Client: An arginine on one of the target's loops rests against a phenylalanine of my 91-residue minibinder. The target is a DUF427 domain-containing protein.

Target sequence: MFQEIINPDNSEHKASISSLDKTVTVASDGIELARSDNAIIVSEQSSRGAYPPVIYIPLDDVSSRLTPVEDKTTYCPLKGDASYFTFNGREVAWSYDRPLEGSQILKNYTAFYADRATITEG

Starting binder: SKREREEEIHRRVLEFLKGFKTKREVDDLIDYFFQTEGSLSGDSVRSIFEFAKKNFSREAFRAIIDNVAAFGSGADNAEEIAAIAEEFRRQ

Folding the sequences together gives this model.
Amino acid sequence: MFQEIINPDNSEHKASISSLDKTVTVASDGIELARSDNAIIVSEQSSRGAYPPVIYIPLDDVSSRLTPVEDKTTYCPLKGDASYFTFNGREVAWSYDRPLEGSQILKNYTAFYADRATITEG
Amino acid sequence: SKREREEEIHRRVLEFLKGFKTKREVDDLIDYFFQTEGSLSGDSVRSIFEFAKKNFSREAFRAIIDNVAAFGSGADNAEEIAAIAEEFRRQ
């Protein structure tokens, strides 16, 4: 699967989304936080160059051990509104629960901070 | 080292800001660094706010402050980011 999301006000600002055909496992403190065969890779770029790709996992494949942060929302002008999750009192993940109209493919896809969890492919 | 990493990130923030013409580009930079690095240093936050103050409307500037404060609430330097946000809100 492949999709491209383009900022209508700046065509140099865009994201590409593709399926990752490997199993992705996420762990922190020896506890599995997610496991998925349905992960995607989101690669963003701007007029200043490409950003490193980020692996996103369907929220349904994420452990119920994560705790939602009730009053935190952030905004990305390409992807929409994100909500956040903690594990053991530390913020470890975010998810696009209200993506923009053009980024609906990201709805309920979740990414993990690479410095706060171990993300393994394969 | 942590200090060397923060200085490198700060240089990149300044380099990106020089090329930006829209609020959306600034919001995307904020999203990117908080999601990939977990935080931004106080110097980087100040630079983003000074750029926004100079180049955007009062409403856009305030929205950028609020977005950085929201991202920063989970960062190790959350108190520093909140203090800087309050300083710039008074301007």

Consultant: That is target R48, against binder F16. Binder helix 2 lies across target H13, Y51 and P77, while helix 4 meets target K72, T74 and Y75. All structures and effects here are model predictions, untested by experiment.

Client: Is the F16D mutant a weaker or stronger partner for the target?

Consultant: Much stronger, the predictions say. Packing against target R48 gives way to a salt bridge, so charge pairing probably suits this spot better. Other contacts shift too: binder D31 takes over from D28 in hydrogen bonding to target Y51 and loses its salt bridge to target K79. This becomes the current lead.

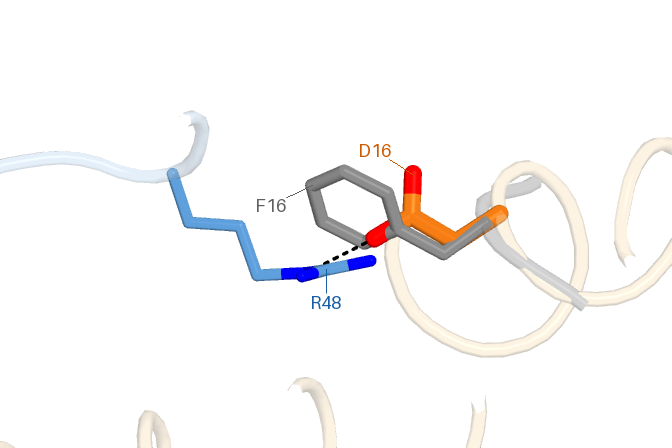
F16D beside target R48, with the old binder laid onto the new pose, the old side chain gray, the new one orange and the target blue. The close-ups each come from a single predicted structure, whose polar contacts are dashed; the text goes by what most predictions agree on, which may be fewer bonds.

Client: Briefly: Y32Q+Q35F and binding?

Consultant: Predicted to impair it badly. Binder Y32 lies against target R48, G49 and Y51 and hydrogen bonds to the R48 backbone. Glutamine loses that bond and the G49 contact, while binder F35 adds target P52 and V54. Losing the ring at 32 may be the cost, but the edits come together.

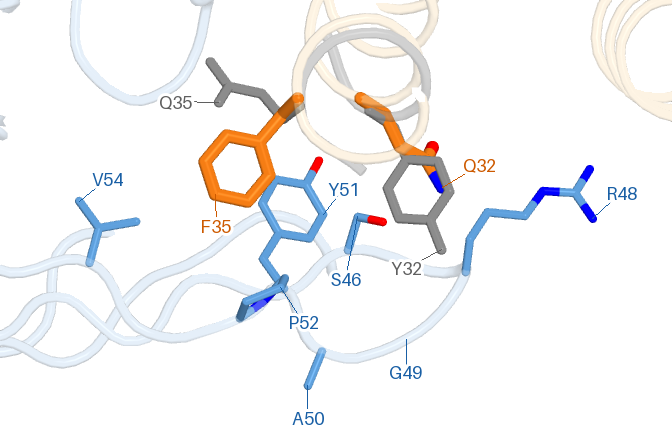
Y32Q+Q35F among target R48, G49, Y51, P52 and V54.

Client: What would you expect F20Q+N67L to do to binding strength, if anything?

Consultant: I expect it to weaken greatly, and the mutant has no reliable placement on the target. Binder N67 hydrogen bonds to the backbone of target Y75, which a leucine side chain cannot do. Binder F20, in a loop, only grazes target R48 but might support the binder's fold. Either edit could be responsible.

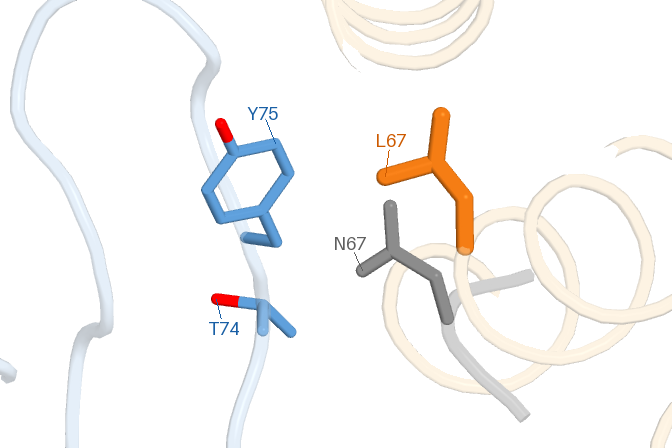
N67L near target T74 and Y75, with the mutant laid onto the earlier design's pose.

Client: Will the target be bound less tightly after G74T?

Consultant: No, more tightly, as modelled. The binder's loop glycine offers target R116 only a backbone hydrogen bond. Threonine bonds to R116 and also nestles against target E91, so a small polar side chain seems to make use of spare room. The edit joins the current lead.

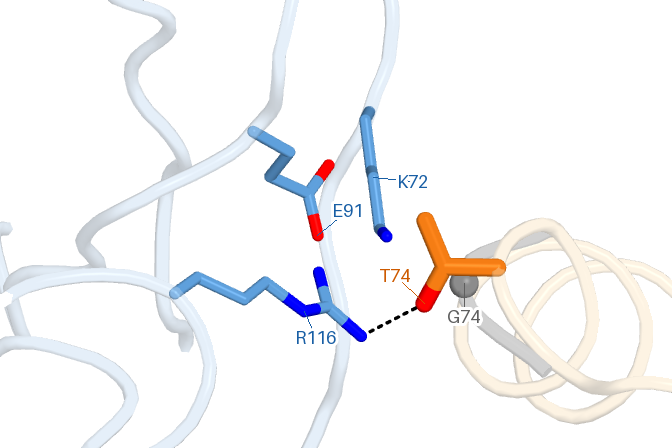
G74T with target K72, E91 and R116.

Client: Does S73R favor or disfavor binding?

Consultant: It disfavors predicted binding. Binder S73, on helix 4, hydrogen bonds to target K72. Arginine bonds to the backbone of target D71 instead and lies against K72, where its positive charge may be unwelcome. Serine stays.

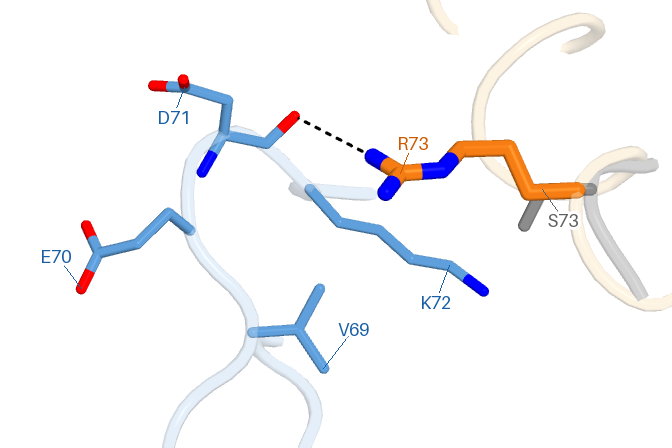
S73R alongside target V69, E70, D71 and K72.

Client: Could D28E+Y32F give the binder a tighter hold?

Consultant: Yes, a tighter hold is predicted. Binder E28 keeps the hydrogen bond to target N10 and the salt bridge to R48, and trades a hydrogen bond with H13 for packing. Binder F32 still covers target R48, G49 and Y51 without tyrosine's bond to the backbone, suggesting the hydroxyl is dispensable. Both edits carry forward, their separate shares unknown.

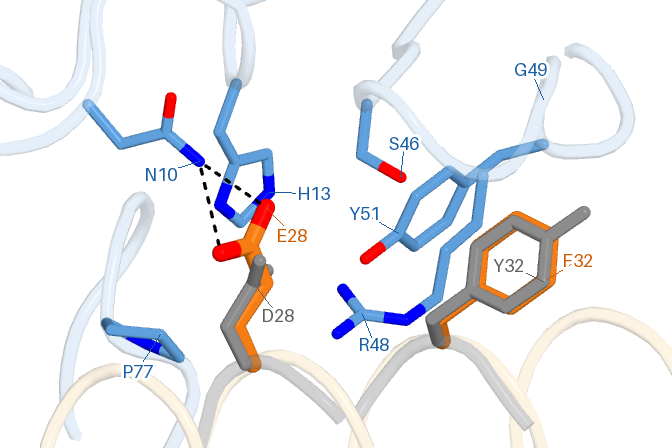
D28E+Y32F with target N10, H13, R48, G49 and Y51.

Client: Does R24N+D27F make a weaker or stronger partner?

Consultant: Stronger, it appears from the model. Binder N24 replaces a salt bridge to target D9 with a hydrogen bond. Binder F27 sits against target Y75 and P77 as the aspartate does, but those rings plausibly prefer a nonpolar neighbor. Binder D31 also regains its salt bridge to target K79. The gain belongs to the pair, and both enter the current lead.

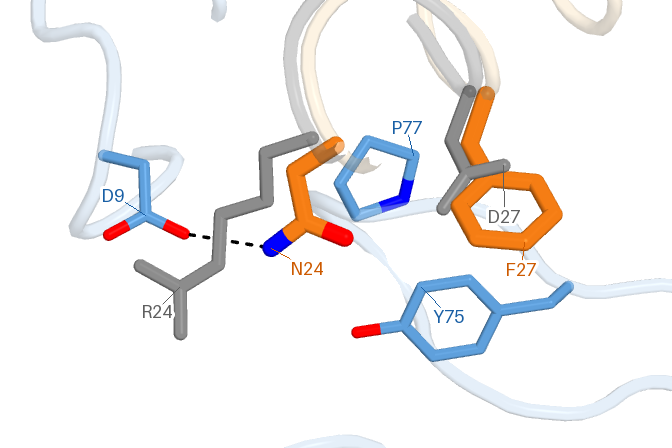
R24N+D27F facing target D9, Y75 and P77.

Client: In brief, F27L+T74S and binding?

Consultant: Essentially no predicted effect. Binder L27 preserves the packing against target Y75 and P77, and binder S74 hydrogen bonds to target E91 and R116. Each edit keeps the side chain's character, nonpolar or small and polar, which may explain the tie. The current lead retains F27 and T74.

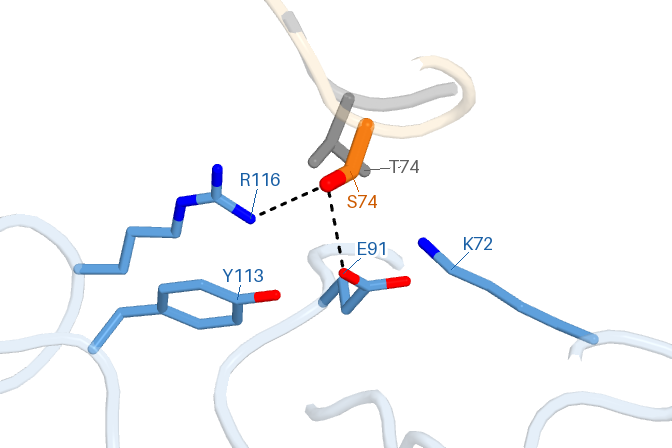
T74S amid target K72, E91, Y113 and R116.

Client: What should I expect from R12V, if anything?

Consultant: Probably nothing: computed binding is about level. Binder R12, on helix 1, hydrogen bonds to the backbone of target R48, whereas valine makes no lasting contact. That bond seems to add little, and the edit is not adopted.

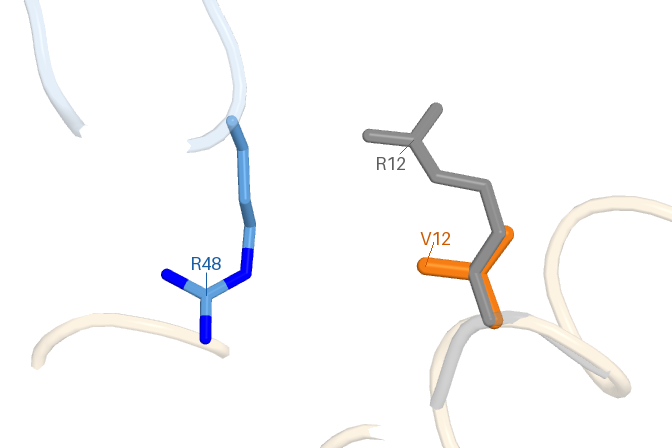
R12V near target R48.

Client: Will the target be held less tightly after L29F+Q35T?

Consultant: Yes, less tightly, by prediction. Binder position 29 still touches target R48, and 35 still touches Y51. Binder F20 and F32 gain contacts, but D31 loses its salt bridge to target K79. The bulkier F29 may nudge helix 2, though the contacts do not single out either edit.

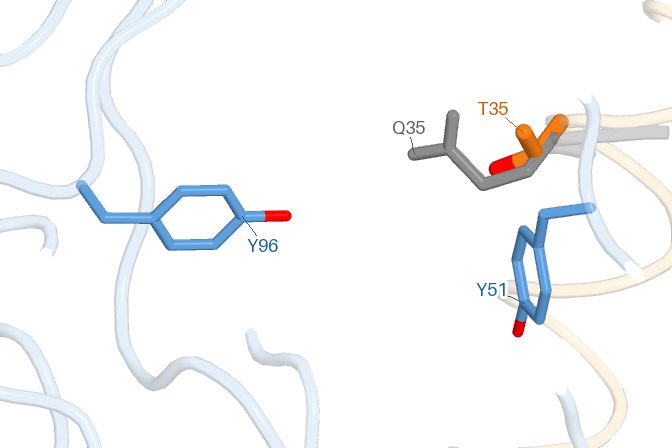
Q35T beside target Y51 and Y96.

Client: Comment on whether F20Y+E28R favors or disfavors binding.

Consultant: It strongly disfavors binding in the model. Binder R28 reaches target S46 but gives up the N10 hydrogen bond and the R48 salt bridge, and binder L29 and F32 lose some packing on the R48 loop. Reversing a charge beside that arginine is a plausible cause. Binder Y20 has no persistent target contact, yet may contribute.

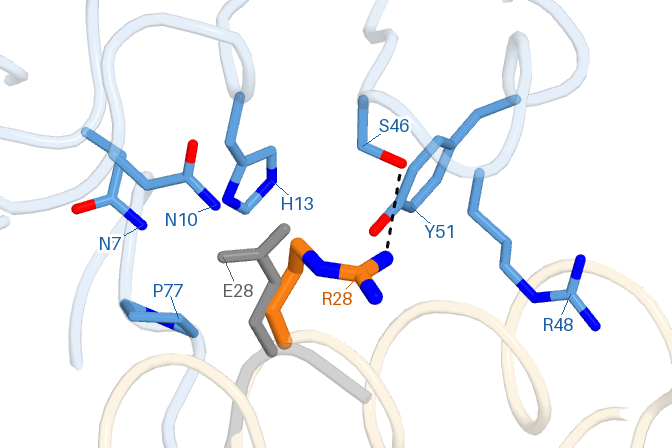
E28R among target N10, H13, S46 and R48.

Client: Could Q35V tighten the hold?

Consultant: No, the predicted hold stays similar. Valine leans on target Y51 just as glutamine does, so the amide appears unnecessary. The current lead keeps Q35.

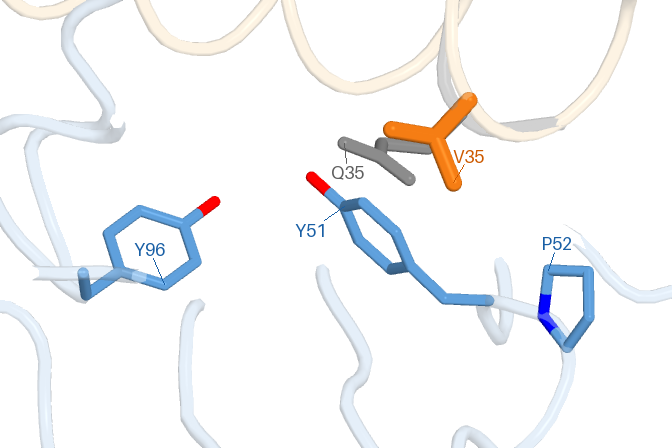
Q35V with target Y51, P52 and Y96.

Client: Is the Q35F+F56L mutant a weaker or stronger partner?

Consultant: Apparently neither, as computed, so it is set aside. Binder F35 extends beyond target Y51 to P52, V54 and W94, while binder loop position 56 has no regular target contact either way. More contact need not mean a better design. This tolerance of F35 also points toward Y32Q as the trouble in Y32Q+Q35F, although the backgrounds differ.

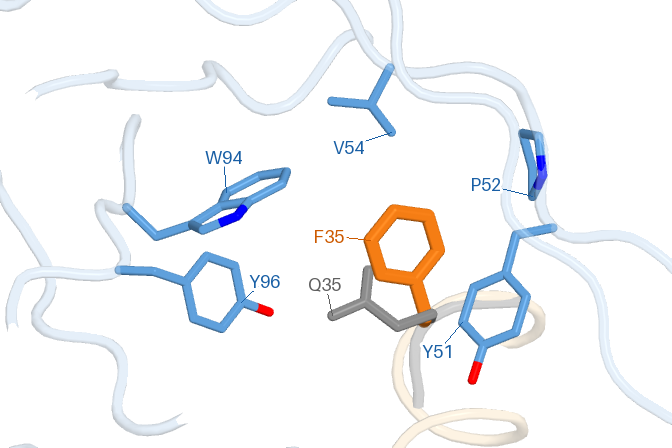
Q35F with target Y51, P52, V54, W94 and Y96.

Client: Briefly: E25Y+S73W and binding?

Consultant: Severely impaired, in the prediction, with no dependable bound arrangement. In the current lead, binder E25 only brushes target R48, and S73 hydrogen bonds to target K72. Two large rings might crowd the interface, but there are no trustworthy new contacts to confirm it.

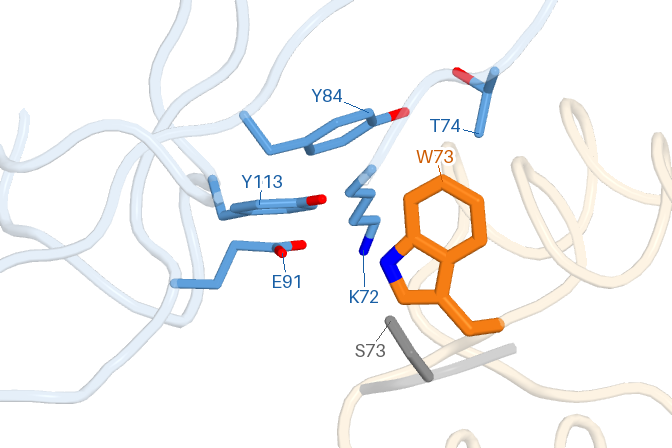
S73W near target K72, Y84, E91 and Y113, with the mutant laid onto the earlier design's pose.

Client: What would you expect F20Y+E25I to do?

Consultant: I expect much weaker binding. Binder F20 and E25 merely skim target R48, and neither replacement holds a target contact, so the contacts do not explain the drop. Every mutant that alters F20 fares far worse, hinting at a structural role, but each carries a second edit.

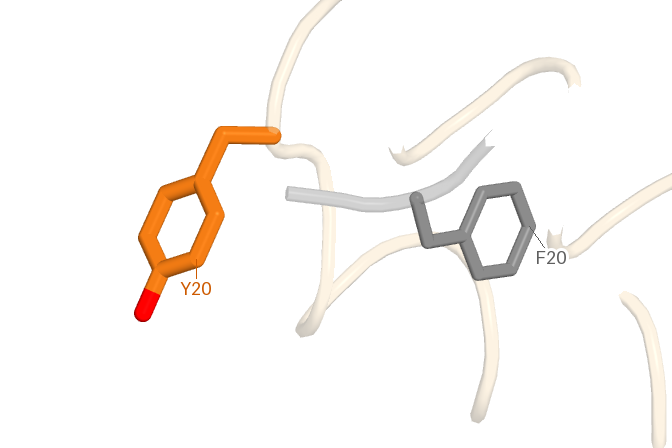
F20Y, with the old binder laid onto the new pose and no target residue close enough to draw.

Client: Will binding be less tight after F32K+A70Y?

Consultant: Yes, far less tight in the model, which finds no convincing way to seat this mutant. Lysine removes the ring covering target R48, G49 and Y51 and puts a positive charge near the arginine. Binder A70 bonds through its backbone to target K72, a close approach that tyrosine might obstruct. The blame cannot be divided.

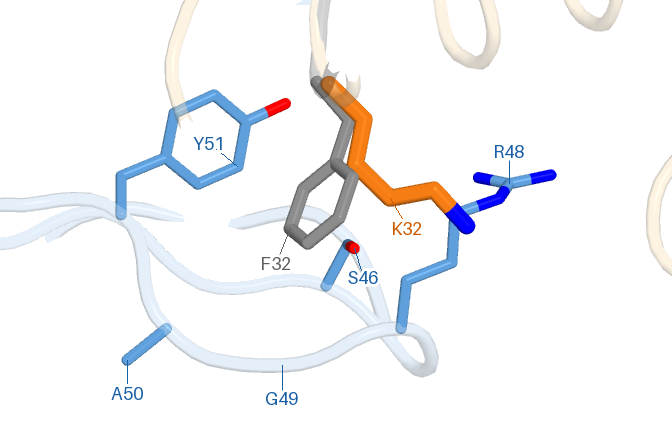
F32K by target R48, G49 and Y51, with the mutant laid onto the earlier design's pose.

Client: Does E25D favor or disfavor binding?

Consultant: It is predicted to do neither. Both acids make only glancing contact with target R48, so their length seems unimportant. Binder E25 stays.

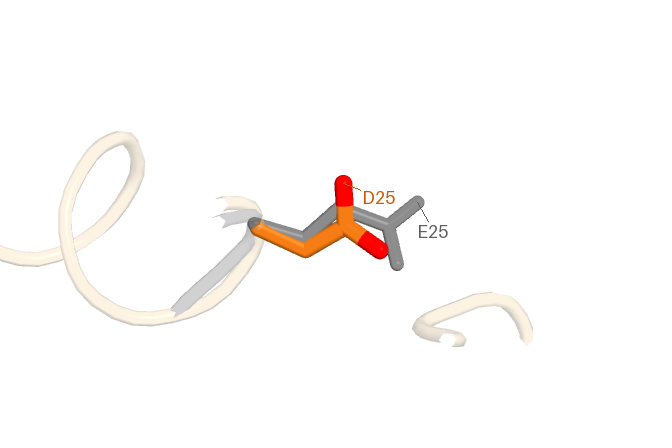
E25D, with no target residue near enough to draw.

Client: Could E25Q+S73D give a tighter hold?

Consultant: No, the modelled hold stays similar. Binder Q25 drops the marginal contact with target R48. Binder D73 forms a salt bridge with target K72 but also sits near the negative target E91, so attraction and repulsion may cancel. Neither edit is kept.

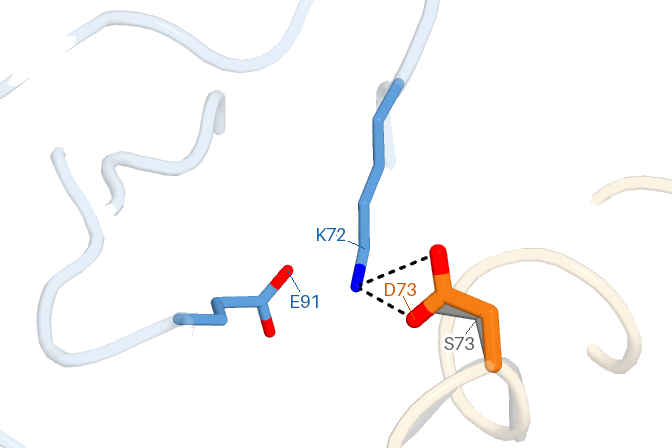
S73D with target K72 and E91.

Client: Which design is best overall?

Consultant: The one carrying F16D+R24N+D27F+D28E+Y32F+G74T. It ranks far above the start, and its interface is predicted with confidence.

Final binder: SKREREEEIHRRVLEDLKGFKTKNEVFELIDFFFQTEGSLSGDSVRSIFEFAKKNFSREAFRAIIDNVAAFGSTADNAEEIAAIAEEFRRQ

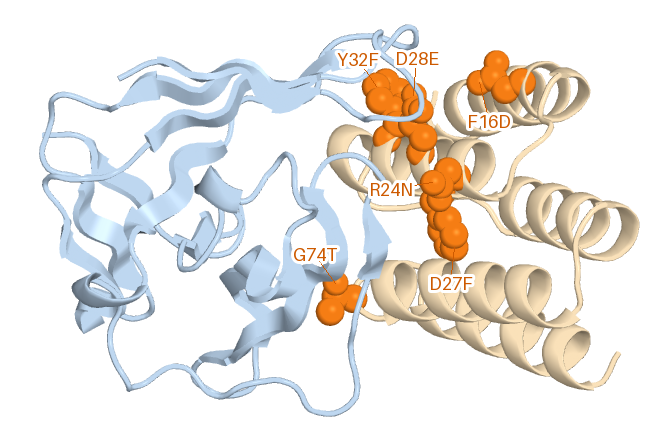
The whole final complex, with the target pale blue, the binder pale orange and side chains that differ from the start as orange spheres.

Client: What does this target want from a binder?

Consultant: The predictions favor surrounding target R48 with acids at binder positions 16 and 28, leucine at 29 and an aromatic ring at 32 that also covers target Y51. Along the same helix 2, they favor a nonpolar residue at 27 against target Y75 and P77, accompanied by N24 bonding to target D9 and by D31 pairing with target K79. Around helix 4, they favor a small hydroxyl-bearing residue at binder 74, facing target E91 and R116, with binder N67, A70 and S73 retaining their hydrogen bonds. Of the gains, only F16D and G74T are isolated by single edits.

Binder positions 12, 25 and 35 tolerate some change without benefit. The predictions argue against arginine at 73 and, less certainly because those edits come in pairs, against positive charge at 28 or 32, large rings at 70 or 73, and replacing F20.